User: A phenylalanine sits near the end of a greasy, lysine-studded helix in this Bacteroidota acyltransferase, the target of a 66-residue minibinder.

Target: MSLKSAVKQALLKFRLRGVNYRNLIDPYTYIGKFTTLKTADDRSIINFNQHVDLHNYVSLIAEDGGEITFGKRVSIGDYSTLRASRAKISIGNNTMLGQGVKLISTNHAYKDKSRLIHDQDIDTEKIGITIGADCWLGAGCVVLPGVKIADGVVVGANAVVTKDVPEYAIVVGIPAKIISYRS

Starting binder: DEDEFDFYWKGYWIQIYELKGDDDYRLIVRNDKKKVEVTLTVDDDDDIDDVVDIAFEMLEKKAKKN

Predicted complex (target, then binder):
Amino acid sequence: MSLKSAVKQALLKFRLRGVNYRNLIDPYTYIGKFTTLKTADDRSIINFNQHVDLHNYVSLIAEDGGEITFGKRVSIGDYSTLRASRAKISIGNNTMLGQGVKLISTNHAYKDKSRLIHDQDIDTEKIGITIGADCWLGAGCVVLPGVKIADGVVVGANAVVTKDVPEYAIVVGIPAKIISYRS
Amino acid sequence: DEDEFDFYWKGYWIQIYELKGDDDYRLIVRNDKKKVEVTLTVDDDDDIDDVVDIAFEMLEKKAKKN
Repeated sequence: MSLKSAVKQALLKFRLRGVNYRNLIDPYTYIGKFTTLKTADDRSIINFNQHVDLHNYVSLIAEDGGEITFGKRVSIGDYSTLRASRAKISIGNNTMLGQGVKLISTNHAYKDKSRLIHDQDIDTEKIGITIGADCWLGAGCVVLPGVKIADGVVVGANAVVTKDVPEYAIVVGIPAKIISYRS
Repeated sequence: DEDEFDFYWKGYWIQIYELKGDDDYRLIVRNDKKKVEVTLTVDDDDDIDDVVDIAFEMLEKKAKKN
């Protein structure tokens, strides 16, 4: 490790002081301007990997035992939000998220009309998000809780992904529908 | 400490600390052998790679003059 790399790592670690993280590693990691990372307790964690690029104004929040885990060479575009509350968000190798992508790992429970929504806590049946390797999530898309996106998937801009997506599918729209496959 | 970070690496001392009442950080890199050091103010929106390159360019210039 060169002196320049050692100083860069120190500056990165200083910027992330107070965050519970692992594997924040090397001179190739990029954390953009005004990007916020928060772990709300000791059970919550952000797991980095080699060549993770967090662009500008990205928000990563892990809370209540939540976990965000990155594969190698993952990029997260400007203004994207990843929030893991009592849930895991995982993103596989070589996956790219466009600008303004939202990964919503949990929802409030709301169906019991005899109780305030605030008092119903979270919906535990659909939680977490898994995104495979070599995916491209287009700008402004939203992924709902419980969704598993397999390897090689392309999600069109502004799509809302409400159900699992099989390998190599190309999905668009609200709600997202498969329109073709990579070949 | 949360507001301060320092370490020693192969004859260099590196210190990073937050200025009280300011969002800026201070970076100090000191070459103990040649008894030269540089100090930079780092903004949270600065490019970290540029900051590193500038710090070492300045340090090398001071070391050559001594």

Reply: That is the target's F14. Every structure and outcome here comes from prediction, and no binding has been measured. Substitutions are always in the binder, and the template is the best design so far.

User: The binder's helix residue F56 touches the target's L3, K4 and V7. How does binding shift with F56L?

Reply: It is predicted to shift upward, making this candidate the template. Leucine keeps L3 and K4, while the binder's I14, L27 and V29 gain contacts with the target helix. A smaller side chain may let the sheet settle closer.

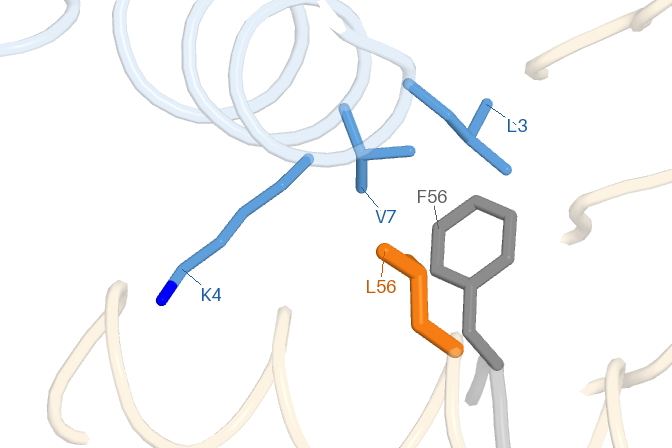
F56L beside target L3, K4 and V7, with the old side chain gray, the new one orange and target residues blue. Only one of the repeated predictions is pictured each time, with dashes for its possible hydrogen bonds; the description keeps to bonds found in a majority of the models.

User: Strand residue W9 covers the target's M1, S2, L3 and A6, and helix residue D53 pairs with its K4. What do W9F and D53R do to complex formation?

Reply: They are predicted to leave it about unchanged, so the template stays. Phenylalanine covers the same patch, arginine loses the salt bridge, and the binder's K10 gains a hydrogen bond to the backbone of target M1. That bridge seems dispensable, unless the changes offset each other.

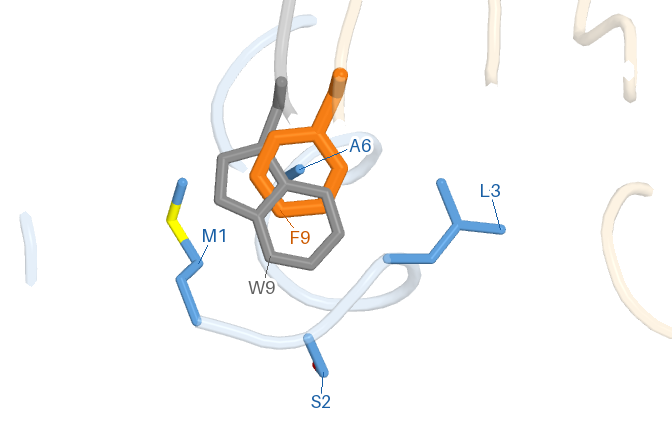
W9F with target M1, S2, L3 and A6.

User: Helix residues V52 and L56 both touch target K4, with V52 also meeting V7 and K8, and L56 meeting L3. Are V52D and L56I likely to be harmful?

Reply: Yes, severely, by prediction. The candidate cannot be placed on the target with confidence. Burying a charge against V7 is a plausible cause, though both substitutions may contribute.

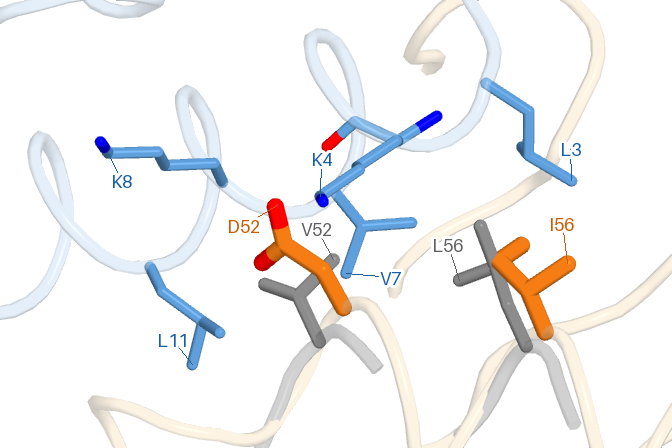
V52D and L56I laid onto the template's pose, near target L3, K4, V7, K8 and L11.

User: Loop residue D45 rests against target K33 and F34, and helix residue D49 pairs with K8. Would D45N with D49M bind weaker or stronger?

Reply: Far weaker, the prediction says, again without a reliable binding position. Removing acids that face lysines may cost attraction, but this pair cannot show which matters.

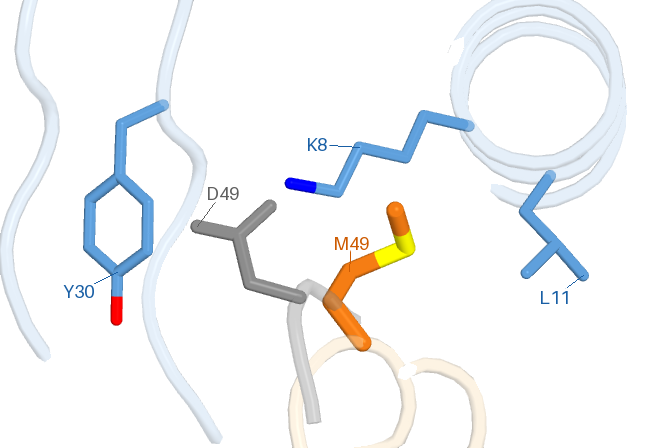
D49M near target K8, L11 and Y30.

User: Strand residue I16 touches target A10, L11 and F14, and L56 touches L3 and K4. Does I16F with L56I retain, exceed or fall short of the template's binding?

Reply: It is predicted to fall short. I56 keeps those contacts, but F16 loses A10, and the binder's E18 loses its salt bridge to target R17. The ring may be too bulky here.

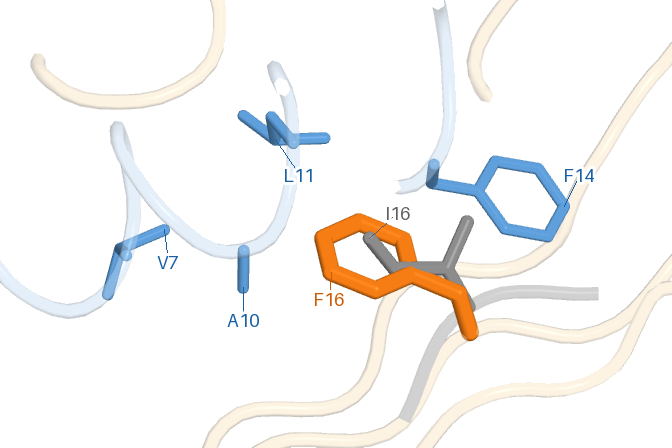
I16F with target V7, A10, L11 and F14.

User: In the loop, D45 touches target K33 and F34, while D46 only grazes K33. How does binding shift with D45N and D46Q?

Reply: Sharply upward in the prediction, and this becomes the template. N45 forms a backbone-to-backbone hydrogen bond with target F34, Q46 makes a backbone hydrogen bond with R15, and the binder's D44 replaces E18 as the partner of R17. Neutral amides may help this very acidic loop settle against the target. In hindsight, D49M looks the likelier cause of the earlier loss.

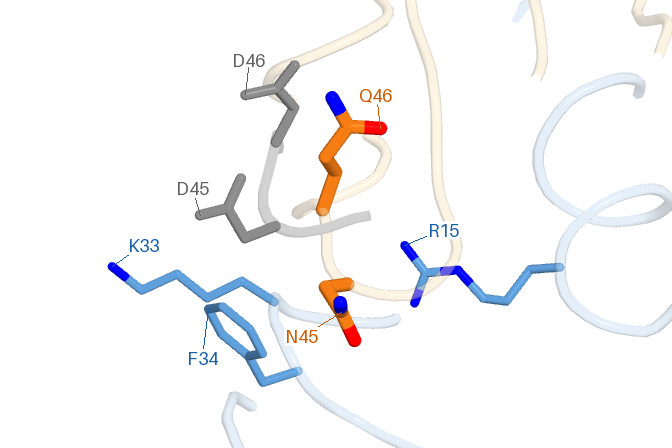
D45N and D46Q with target R15, K33 and F34.

User: Strand residue Y25 lies against target F14 and R17, and loop residue D43 brushes F14. What do Y25F and D43R do to complex formation?

Reply: It is predicted to be strongly disfavoured. F25 touches L11 and F14 but leaves R17, and R43 finds no lasting partner. The missing hydroxyl, or a positive charge near the target's arginines, could be responsible.

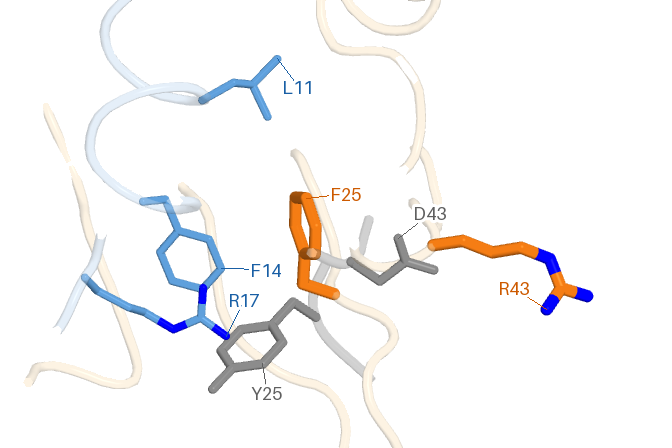
Y25F and D43R with target L11, F14 and R17.

User: Loop residue D3 grazes target R17, and strand residue F5 touches K13, F14 and R17. Are D3P and F5I likely to be harmful?

Reply: No, they are predicted to help, and both enter the template. P3 makes no lasting contact, while I5 meets A10, K13 and F14. Isoleucine suits a strand and proline may stiffen the binder's tip, but their effects cannot be separated.

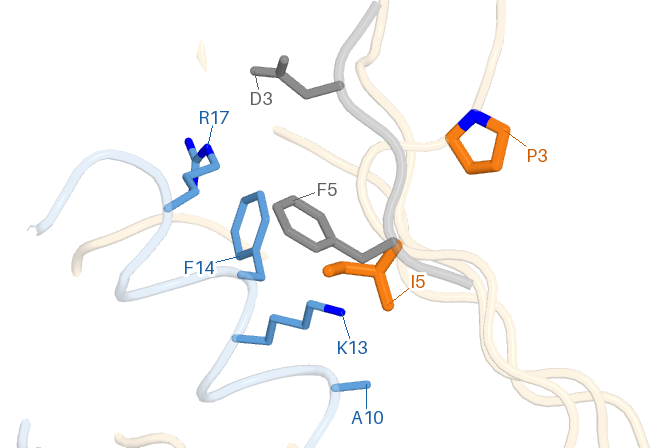
F5I and D3P with target A10, K13, F14 and R17.

User: Y25 touches target F14 and R17. Helix residue I48 touches L11, L12 and R15, and its backbone bonds to that of I31. Would Y25N with I48M bind weaker or stronger?

Reply: Weaker, as modelled. N25 keeps only F14, and M48 meets K8, L11, L12 and Y30. The backbone bonds made by binder positions 45, 46 and 48 disappear, suggesting that the loop is unseated.

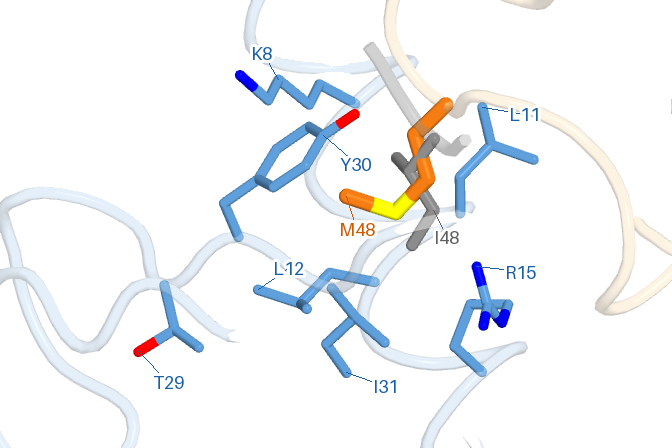
I48M among target K8, L11, L12, R15, Y30 and I31.

User: Loop residue D44 forms a salt bridge with target R17. Does D44Y retain, exceed or fall short of the template's binding?

Reply: It is predicted to fall far short. Tyrosine lies against F14, and the binder's Q46 loses its bond to R15. The binder's E4 picks up R17, apparently without compensating, so an acid at 44 probably anchors the loop.

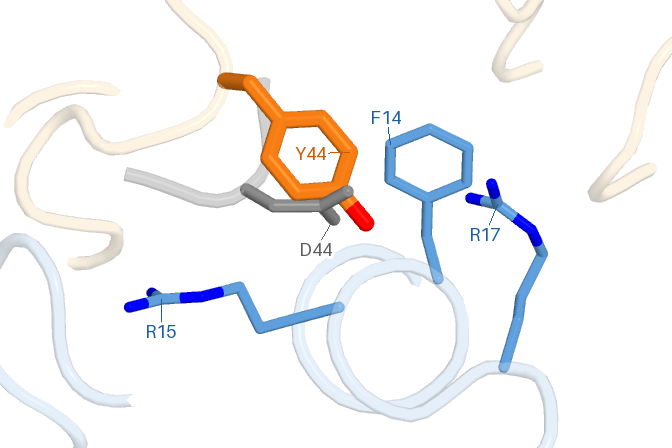
D44Y with target F14, R15 and R17.

User: Strand residue F7 touches target M1 and A6. How does binding shift with F7L?

Reply: Downward, by prediction. Leucine loses M1 and scarcely reaches A6. Alanine's tiny side chain probably leaves a space that a ring fills better.

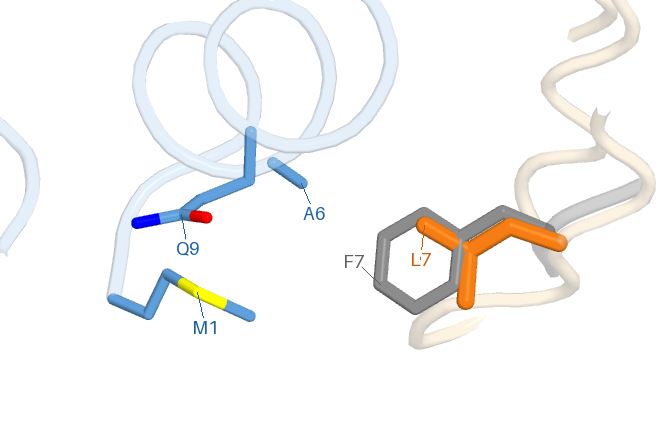
F7L near target M1, A6 and Q9.

User: Strand residue I14 touches target A6 and V7, and V52 touches K4, V7 and K8. What do I14W and V52I do to complex formation?

Reply: It is predicted to be strongly disfavoured. W14 keeps only V7, I52 trades K4 for L11, and the binder's L27 loses L11. Extra bulk on both sides of V7 may push the partners apart.

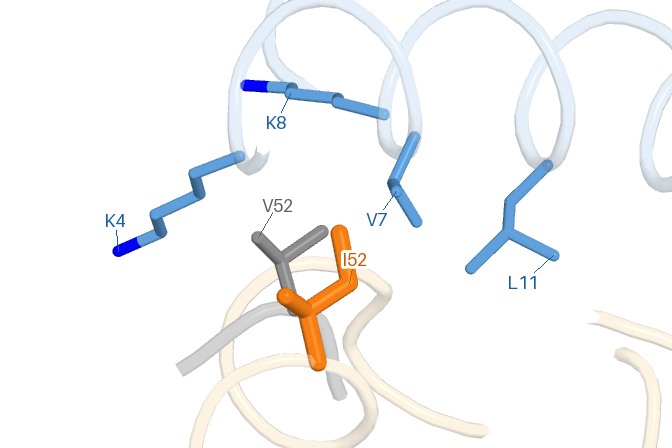
V52I with target K4, V7, K8 and L11.

User: Loop residue K10 has no persistent target contact in the template. Is K10E likely to be harmful?

Reply: No, it is predicted to be neutral, and the template stays. Glutamate finds no partner either, which probably explains why reversing the charge matters little.

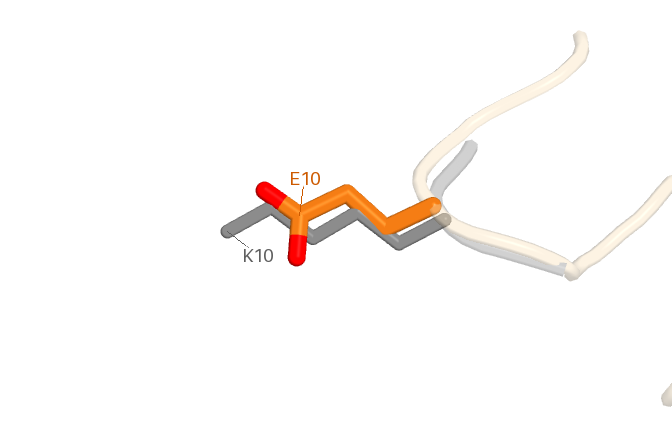
K10E, with no target residue close enough to draw.

User: N45 touches target F34 and bonds to its backbone, and V52 touches K4, V7 and K8. Would N45M with V52D bind weaker or stronger?

Reply: Far weaker, as modelled. M45 leaves F34 for L11 and F14, and D52 keeps only K8. Both candidates carrying V52D fare badly, suggesting that position wants a nonpolar residue, though neither isolates it.

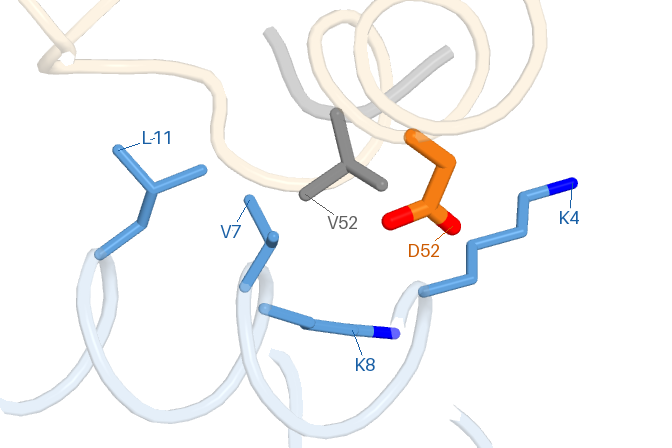
V52D with target K4, V7, K8 and L11.

User: N45 and Q46 make backbone hydrogen bonds with target F34 and R15, respectively. Does N45E with Q46R retain, exceed or fall short of the template's binding?

Reply: It is predicted to fall far short, and the binder shifts position. E45 pairs with target R15, while R46 touches Y30 and pairs with the target's own D53. These salt bridges apparently cannot replace the loop's earlier fit.

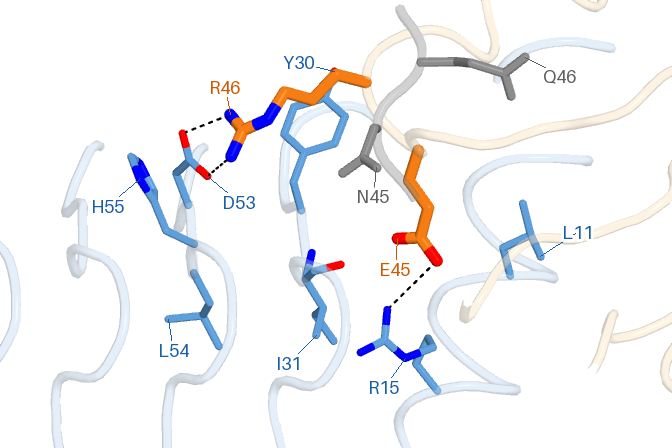
N45E and Q46R, with the old binder laid onto the new pose, near target R15, Y30 and D53.

User: W9 covers target M1, S2, L3 and A6, and D44 pairs with R17. How does binding shift with W9F and D44Y?

Reply: Sharply downward in the prediction. F9 keeps the same contacts, while Y44 again trades R17 for F14, and the binder's N45 loses its backbone bond to F34. D44Y alone was enough for a large computed drop, so it is the likely cause.

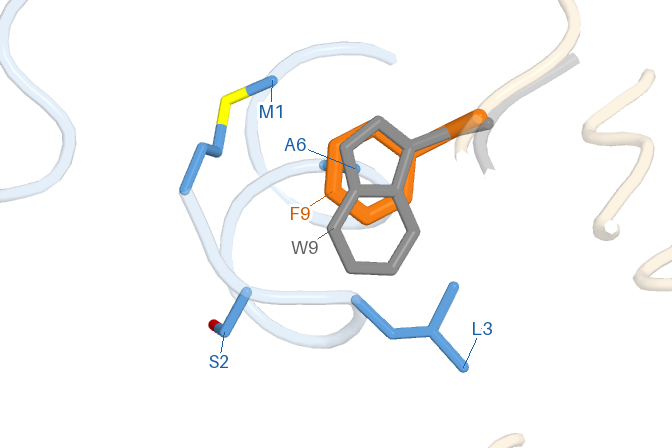
W9F with target M1, S2, L3 and A6.

User: Which design comes out best overall?

Reply: The template carrying D3P, F5I, D45N, D46Q and F56L. It is predicted to bind far better than the start, with a confidently modelled interface.

Final binder: DEPEIDFYWKGYWIQIYELKGDDDYRLIVRNDKKKVEVTLTVDDNQDIDDVVDIALEMLEKKAKKN

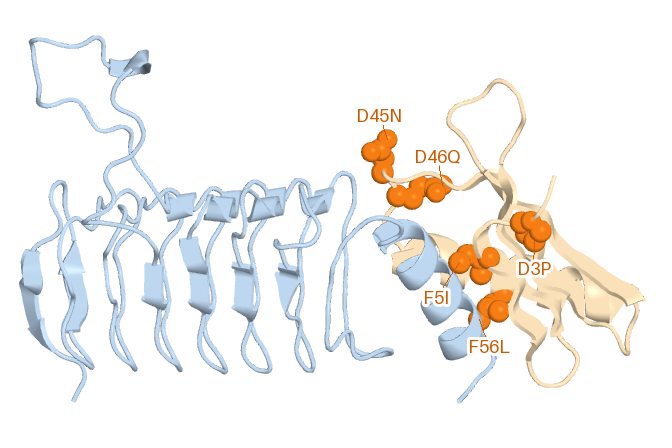
The whole final complex, with the target pale blue, the binder pale orange and side chains that differ from the start as orange spheres.

User: What does this target want from a binder?

Reply: The predictions favour a snug nonpolar cradle for the target's L3, A6, V7, A10, L11 and F14. In the binder, that means modest aliphatic side chains at 5, 14, 16, 48, 52 and 56, rings at 7 and 9, and tyrosine at 25.

At the rim, they favour acids at 44 and probably 49, facing target R17 and K8, and neutral amides at 45 and 46, where the loop meets F34 and R15. Binder position 10 tolerates either charge, and 53 seems forgiving.

They argue against losing the acid at 44 or the ring at 7. From paired substitutions, they also caution against bulky rings at 14 or 16, a charge at 52, and disturbing the loop's backbone hydrogen bonds.